Engineer: A lone lysine stands among several glutamates at this mostly helical site on FliT, a flagellar protein from Desulfovibrionaceae.

The target: MSQCMNLLAQALDAGERELECIASGEVDGIEEAAQERGRLIEEAWSLRETEQVSVDELLEKLQKLKSMQGKLSREARSLHSNLSEDISRMKKQGRRLAGYHKATKVTPLYSRFVSKQG

The starting antibody Fv: VH: EVQLQESGPGLVKPSETLSLTCTVSGFSVDYFAVSWVRQPPGKGLEWLGVMFSDGSTNYNSVFKSRLTISKDNSKNQVSLKLSSVTAADTAVYYCARTFESSGRFGYWGQGTLVTVSS VL: DIVLTQSPDSLAVSLGERATINCRASESLTSDNINSLHWFQQKPGQPPKLLIYRASTRESGIPDRFSGSGSRTDFTLTISSLQAEDVAVYYCHQVFSNSQTFGGGTKVEIK

Computed backbone of the complex, before any changes:
């Protein structure tokens, strides 16, 4: 019955692989990891309705996922900035890919692997 | 390409402080954790500690009173200091990139031997 | 600290036969069906190499003959058909607690 939490942990794994691919410029890996992350989150959310899930543990996982999204957005903006010379002035001013929107601002979660309650 | 390189003095006198630096490339210490592990000659692996992407640390409880791990994000470096060394601290010292989601060590440096001798 | 006890300390296995390595933890390593235990292989003169993470997930590039199982306090690494290149020392590693530990290692040799 804790399949929901397992899927969210796997989504975090996919997010870290996505971040690795962005940093190394491995484009195919970015898409694959992003798709996997999204699918895992959707599946976990679906299972949440049928499972008795600890609210505190769920919130912890969701906050980690939000922090991960912030890291991914920051790296994607950095990559976009590095490529901007050819794109020049097209729509950089009009629509930011990701940014320091209040909705996308995420502080890094405390970096705990899995810890014992205590 | 992910690489980690340990550097520092190969010889340290008893009672002094062992200082090592892990210089990394292919990823950012802003987004990934880096762990320190050592191996005394002919013996097993000993975990020393981890520097998380957010700057927090966890240390092996046996070494905690003598151990400091720090990082410099601008240089992409993680440093280890172990004070009051004895011959028992003679070991090969490794740094390893650590996935924060699982705590697994996917990439390791080659290691550097530190000998504690008068 | 969580103590990881590996057994046996060493074993000799004929080529093509099964090798089984056990790791017992002094406390449970399982929370929410997540097993915070990893397996590493180390050959002489080399850094360790990750084989299995979270008890049963093979790292990318690791051959199918390596598998992991177990939960809570009892974990097993199995090499289903030992190859010559599998001669190494194998370590379990827990990341459940903030003070991580390794097992003492198991040396695998060809009989």
């Amino acid at each position: 019955m804790s399949q929901c939490m397992n899927l969210l942990a796997q989504a975090l794994d996919a997010g870290e692989r996505e971040l690795e691919c962005i940093a190394s410029g491995e484009v195919d890996g970015i898409e694959e990891a992003a798709q996997e992350r999204g699918r895992l989150i959707e599946e976990a959310w679906s299972l949440r309705e049928t499972e008795q899930v600890s609210v505190d543990e769920l919130l912890e996982k969701l906050q980690k996922l939000k922090s991960m999204q912030g890291k991914l957005s920051r790296e994607a903006r950095s990559l976009h900035s590095n490529l901007s010379e050819d794109i020049s002035r097209m729509k950089k001013q009009g629509r930011r890919l990701a940014g320091y929107h209040k909705a996308t601002k995420v502080t890094p979660l405390y970096s705990r692997f899995v810890s014992k309650q205590g | 390409e992910v690489q980690l390189q340990e550097s520092g003095p190969g010889l340290v006198k008893p009672s002094e402080t062992l200082s090592l630096t892990c210089t990394v490339s292919g990823f950012s210490v802003d987004y990934f954790a880096v762990s320190w592990v050592r191996q005394p000659p002919g013996k097993g692996l000993e975990w020393l500690g981890v520097m998380f992407s957010d700057g927090s640390t966890n240390y092996n409880s046996v070494f905690k009173s003598r151990l400091t791990i720090s990082k410099d994000n601008s240089k992409n470096q993680v440093s280890l200091k172990l004070s009051s060394v004895t011959a028992a601290d003679t070991a090969v010292y490794y740094c390893a990139r650590t996935f924060e989601s699982s705590g697994r060590f996917g990439y390791w440096g080659q290691g550097t031997l530190v000998t504690v001798s008068s | 600290d969580i103590v990881l006890t590996q057994s046996p300390d060493s074993l000799a296995v004929s080529l093509g036969e099964r090798a089984t390595i056990n790791c017992r933890a002094s406390e449970s390593l399982t929370s929410d069906n997540i097993n915070s235990l990893h397996w590493f292989q180390q050959k002489p003169g080399q850094p360790p190499k990750l084989l299995i993470y979270r008890a049963s997930t093979r790292e990318s590039g690791i051959p199918d003959r390596f598998s992991g199982s177990g939960s809570r306090t009892d974990f097993t690494l199995t090499i289903s058909s030992l190859q010559a290149e599998d001669v190494a020392v194998y370590y379990c590693h827990q990341v459940f607690s903030n003070s991580q530990t390794f097992g003492g290692g198991t040396k695998v040799e060809i009989k």

Analyst: Every structure and outcome here is computed, not measured. Numbering is sequential along each chain; H: and L: mark the antibody's heavy and light chains, and unprefixed residues are the target's.

Engineer: The first candidate is L:S31K, in CDR-L1. The starting design has no reliable pose, so the serine's contacts are unknown. True or false: the two bind about equally?

Analyst: False; predicted binding is far better, making this the running best. L:Lys31 forms a salt bridge with Glu57, which probably anchors the loop.

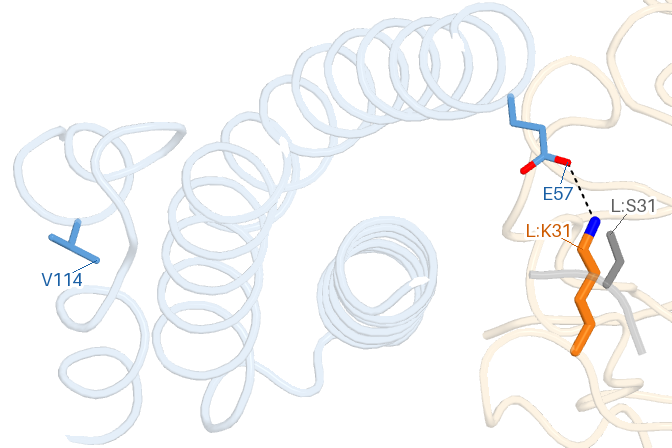
L:S31K beside Glu57 and Val114, with the old side chain gray, the new one orange and target residues blue. Each close-up shows one of several predicted models, with close polar atoms joined by dashes; the description keeps to bonds found in a majority of the models.

Engineer: L:Ile34 rests against Asn6 and Ala9. Does L:I34P gain affinity?

Analyst: No, predicted affinity falls sharply. Proline keeps both contacts, but the Glu57 salt bridge goes, as do L:Asp32's hydrogen bonds to Ser2 and Asn6. Its rigid ring may distort the loop.

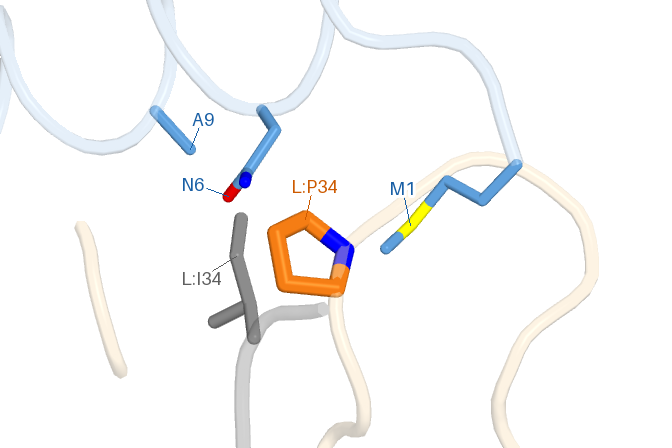
L:I34P with Met1, Asn6 and Ala9.

Engineer: H:Phe32, in CDR-H1, lies against Leu19. How does H:F32L rank?

Analyst: Below the running best in predicted binding. Leucine makes no lasting contact, and H:Tyr31 loses its backbone hydrogen bond to Lys71. H:Phe27 reaches Leu19 instead, but apparently cannot replace the original ring.

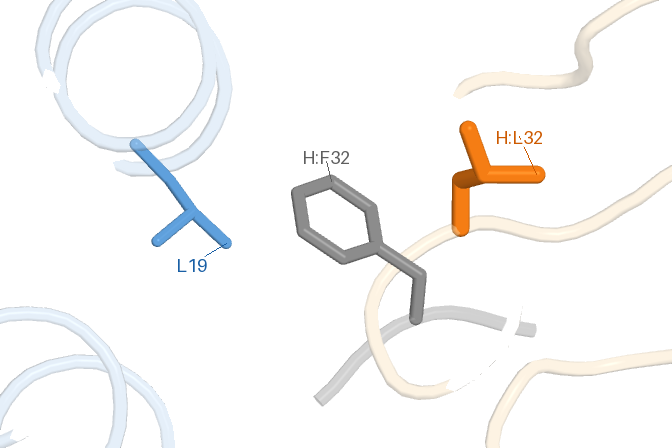
H:F32L with Leu19.

Engineer: Back to L:Ile34, against Asn6 and Ala9. Does L:I34Q bind less well?

Analyst: Yes, much less well in the model. Glutamine hydrogen-bonds to Asn6 and touches Ala9, yet L:Asp32 loses the same two bonds as with proline. Isoleucine seems to keep its neighbor positioned.

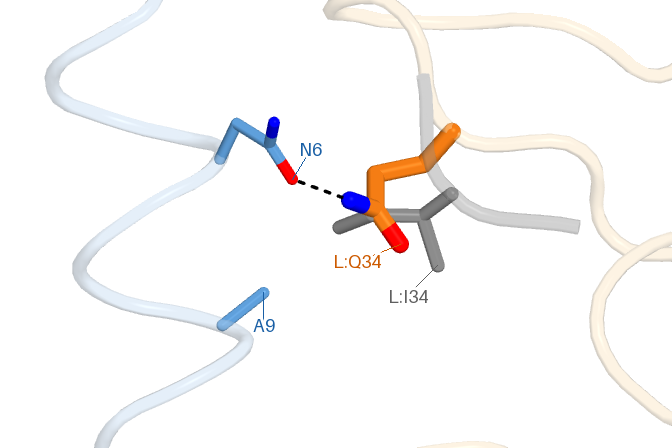
L:I34Q with Asn6 and Ala9.

Engineer: Next come H:S53T, H:F99P and L:N33S. The serine hydrogen-bonds to Lys71, the phenylalanine covers Glu16 and Glu20, and the asparagine meets Met1. Is binding about equal?

Analyst: No, it is predicted to be far worse, with no dependable pose. Proline could disrupt CDR-H3, but the three effects cannot be separated.

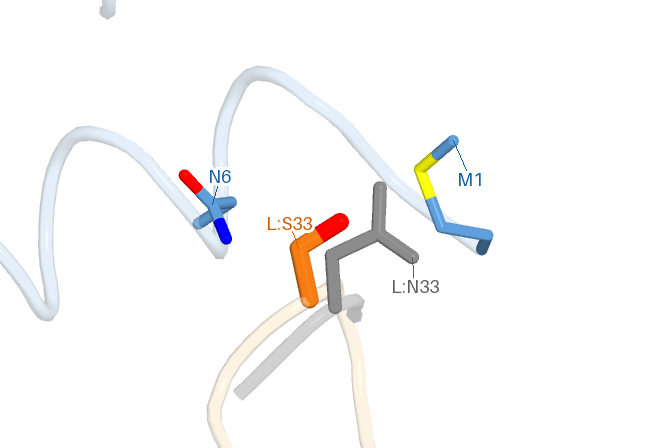
L:N33S laid onto the earlier pose, with Met1 and Asn6.

Engineer: Take H:D30T, H:Y31L and L:D32Y. H:Asp30 grazes Lys71; H:Tyr31 contacts Lys71, Arg74 and Glu75; L:Asp32 touches Met5 and hydrogen-bonds to Ser2 and Asn6. An affinity gain?

Analyst: Yes, predicted affinity improves, and this becomes the running best. H:Thr30 still only grazes Lys71. H:Leu31 gives up Arg74 and reaches Leu19. L:Tyr32 lies against Ser2, Met5 and Glu57, hydrogen-bonding to Glu57 and, through its backbone, Asn6. Better nonpolar packing may help, though no change earns individual credit.

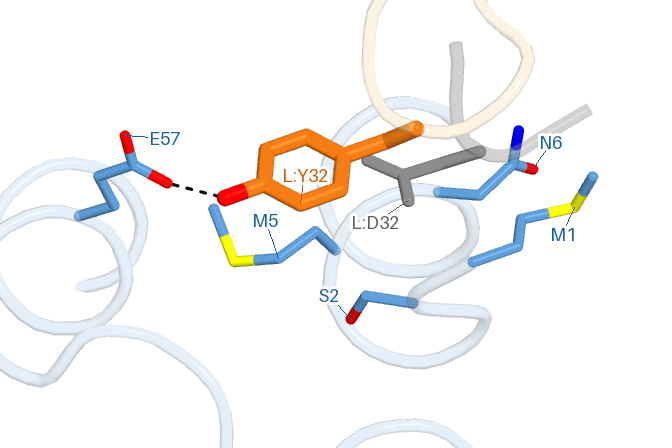
L:D32Y with Met1, Ser2, Met5, Asn6 and Glu57.

Engineer: H:L31Y, H:F99E and L:Y32N replace the leucine on Leu19, Lys71 and Glu75, the phenylalanine on Glu16, and the tyrosine spanning Met5 and Glu57. Where does this rank?

Analyst: Far below the running best in predicted binding, without a credible pose. A glutamate near Glu16 could be repelled, though that is only one possible cause.

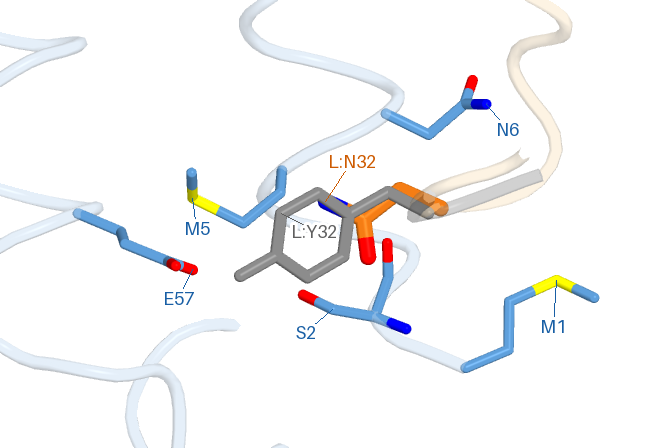
L:Y32N laid onto the earlier pose, with Met1, Ser2, Met5, Asn6 and Glu57.

Engineer: Consider H:F27L, H:S28G and H:S102W. The first two positions lack steady contacts, and H:Ser102 brushes Asp13 and Glu16. Is binding weaker?

Analyst: Yes, far weaker by prediction, and no pose is trustworthy. The old contacts don't explain this; tryptophan's bulk or altered loop shape might.

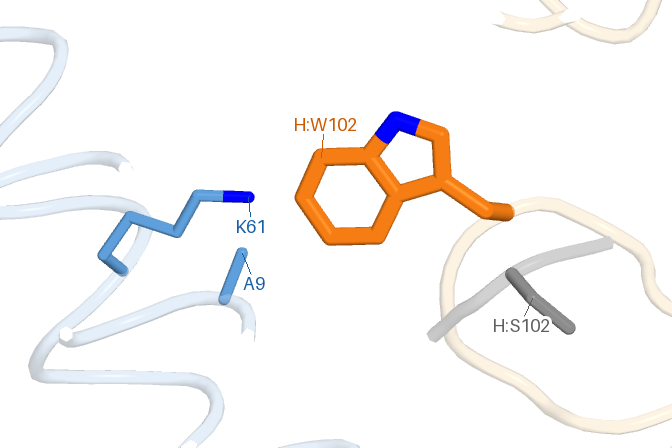
H:S102W laid onto the earlier pose, with Ala9 and Lys61.

Engineer: Now H:S53D, H:R97W and H:Y107K. The serine hydrogen-bonds to Lys71, the arginine pairs with Glu20, and the tyrosine skims Glu20. True or false: binding stays about level?

Analyst: False; it is predicted to be worse. H:Asp53 forms a salt bridge with Lys71, H:Trp97 lies on Glu20 and Ala23, and H:Lys107 makes no steady contact. The pose shifts, and H:Leu31 leaves Leu19. Losing the Glu20 charge pair may outweigh the gains.

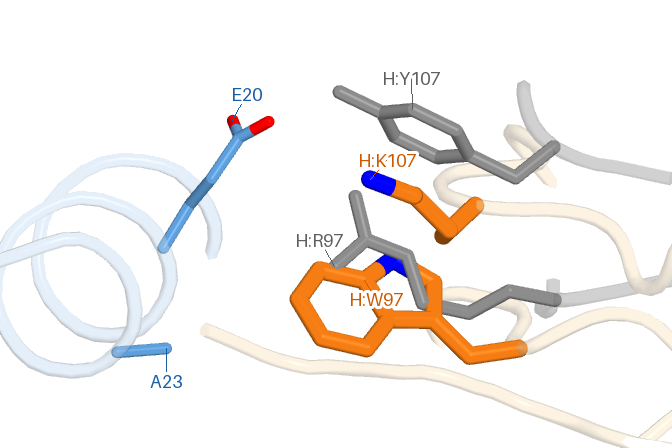
H:R97W and H:Y107K with Glu20 and Ala23.

Engineer: What about H:L31Y, L:Y32E and L:R54Y? The leucine contacts Leu19, Lys71 and Glu75, the tyrosine spans Met5 and Glu57, and the arginine pairs with Asp13. Does affinity rise?

Analyst: No, computed affinity drops steeply. H:Tyr31 hydrogen-bonds to Glu75 but loses the backbone bond to Lys71. L:Tyr54 barely reaches Ala9, while H:Arg104 takes over Asp13. L:Glu32 sits close to Glu57, so repulsion plausibly contributes.

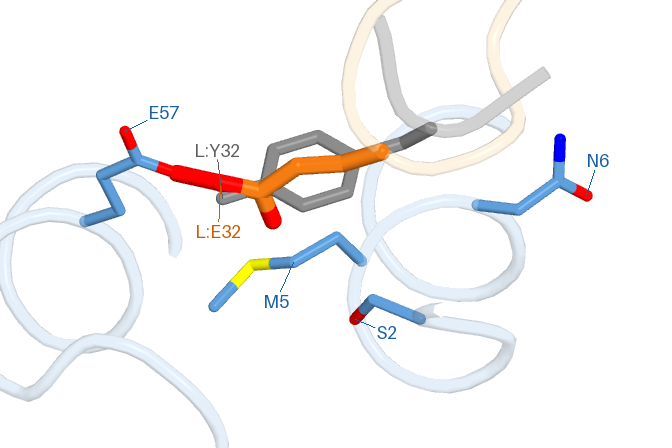
L:Y32E with Ser2, Met5, Asn6 and Glu57.

Engineer: Then H:L31I, H:A33G and L:R54N. The leucine and arginine have those same partners, and the alanine has none. How does this compare?

Analyst: It ranks higher in predicted binding and becomes the running best. H:Ile31 keeps leucine's contacts, while H:Gly33 and L:Asn54 make no steady ones. H:Phe99 adds Arg17 and Glu20, and H:Arg97 packs against Glu20. CDR-H3 may settle better, though which change is responsible is unclear.

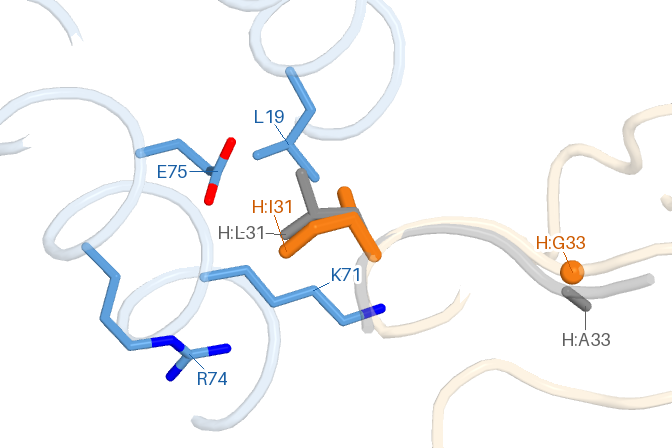
H:L31I and H:A33G with Leu19, Lys71, Arg74 and Glu75.

Engineer: Next are H:I31Y, H:E100Y and L:Y32D. The isoleucine touches Leu19, Lys71 and Glu75. The glutamate pairs with Lys71 and bonds through its backbone to Glu16. The tyrosine contacts Ser2, Met5, Asn6 and Glu57. Does this bind less well?

Analyst: Yes, far less well in the model, with no convincing pose. H:Tyr31 and L:Asp32 both appear in an earlier running best, so suspicion leans toward the removed glutamate.

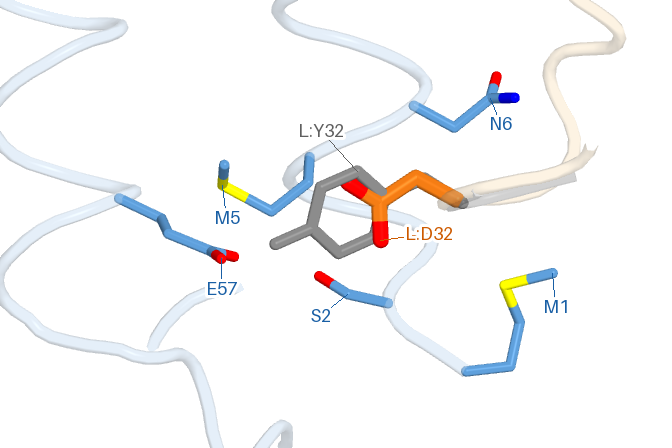
L:Y32D laid onto the earlier pose, with Met1, Ser2, Met5, Asn6 and Glu57.

Engineer: H:E100F, L:K31P and L:Y32N replace the partner of Lys71 and both partners of Glu57. True or false: binding is comparable?

Analyst: False; predicted binding is far worse, and the pose is unresolved. Removing salt bridges at both ends of the site is a likely reason.

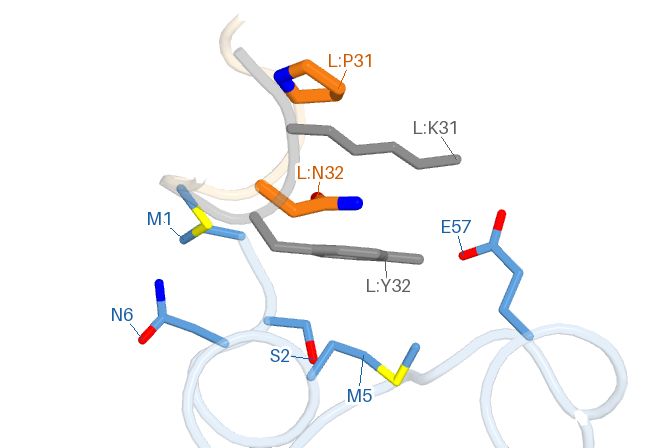
L:Y32N and L:K31P laid onto the earlier pose, with Met1, Ser2, Met5, Asn6 and Glu57.

Engineer: H:E100K alone changes the glutamate that holds Lys71 and Glu16. Does it gain affinity?

Analyst: No, predicted affinity collapses, and no reliable pose emerges. Lysine would face Lys71 with a like charge. Since the tyrosine and phenylalanine candidates also fare badly, the negative charge probably matters.

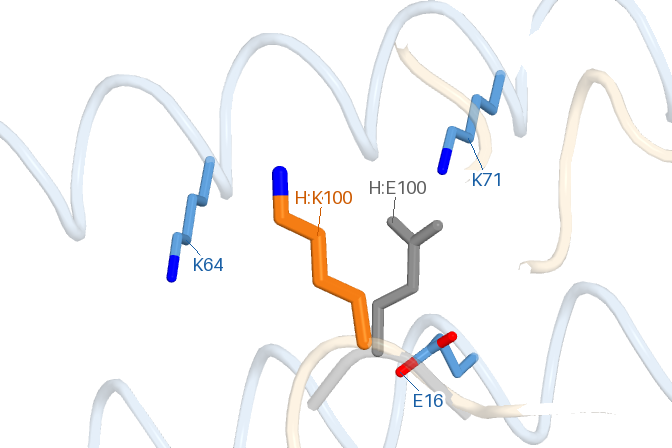
H:E100K laid onto the earlier pose, with Glu16, Lys64 and Lys71.

Engineer: Take L:K31Y, L:E59A and L:N98S. The lysine pairs with Glu57; the others have no stable contacts. Where does this land?

Analyst: Far below the running best in predicted binding. L:Tyr31 only brushes Glu57, the other two still make no steady contact, and heavy-chain packing on Arg17 and Glu20 thins. The missing salt bridge is the likeliest cause, though it is not isolated.

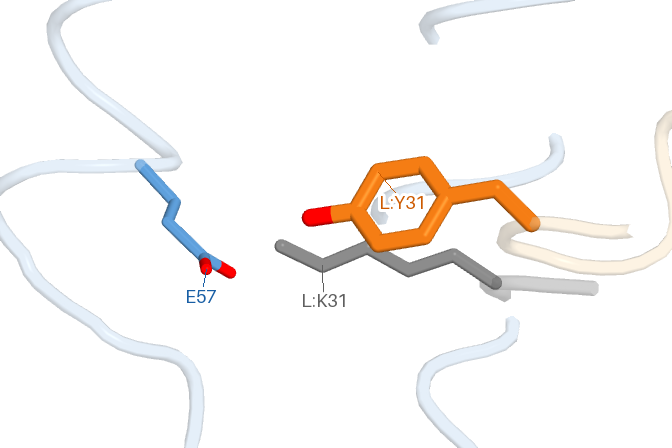
L:K31Y with Glu57.

Engineer: Which design is best overall?

Analyst: The one carrying L:S31K, L:D32Y, L:R54N, H:D30T, H:Y31I and H:A33G. It has a confidently modelled interface and far better predicted binding than the start.

Its sequence: VH: EVQLQESGPGLVKPSETLSLTCTVSGFSVTIFGVSWVRQPPGKGLEWLGVMFSDGSTNYNSVFKSRLTISKDNSKNQVSLKLSSVTAADTAVYYCARTFESSGRFGYWGQGTLVTVSS VL: DIVLTQSPDSLAVSLGERATINCRASESLTKYNINSLHWFQQKPGQPPKLLIYNASTRESGIPDRFSGSGSRTDFTLTISSLQAEDVAVYYCHQVFSNSQTFGGGTKVEIK

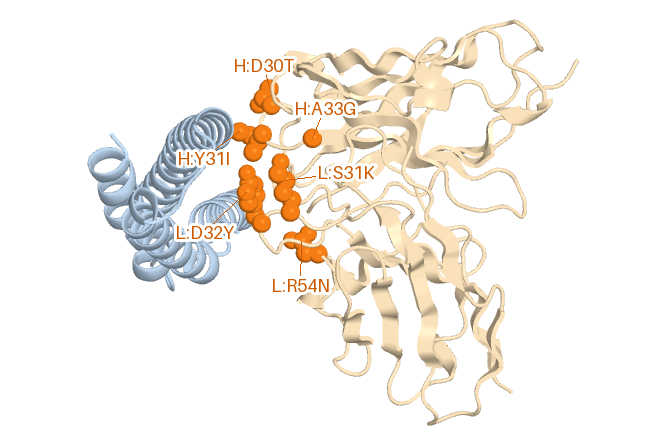
The final complex, with the target pale blue, the binder pale orange and side chains that differ from the start as orange spheres.

Engineer: What does this target want from a binder?

Analyst: The predictions favor complementary charges at both ends: L:Lys31 for Glu57 and H:Glu100 for Lys71. Single changes also support aromatic H:Phe32 against Leu19 and branched, nonpolar L:Ile34 beside Asn6.

Grouped changes suggest, less firmly, an aliphatic side chain at H:31 near Leu19, tyrosine at L:32 between Met5 and Glu57, H:Arg97 for Glu20, and the H:Phe99 ring across Glu16, Arg17 and Glu20. In the final model, H:Ser53 also hydrogen-bonds to Lys71, while H:Ser101 and H:Arg104 hold Asp13, and L:Arg54 appears dispensable.

The predictions argue against prolines in these contact loops, lysine facing Lys71, glutamate beside Glu57, and new polar contacts that cost a neighbor its hydrogen bonds.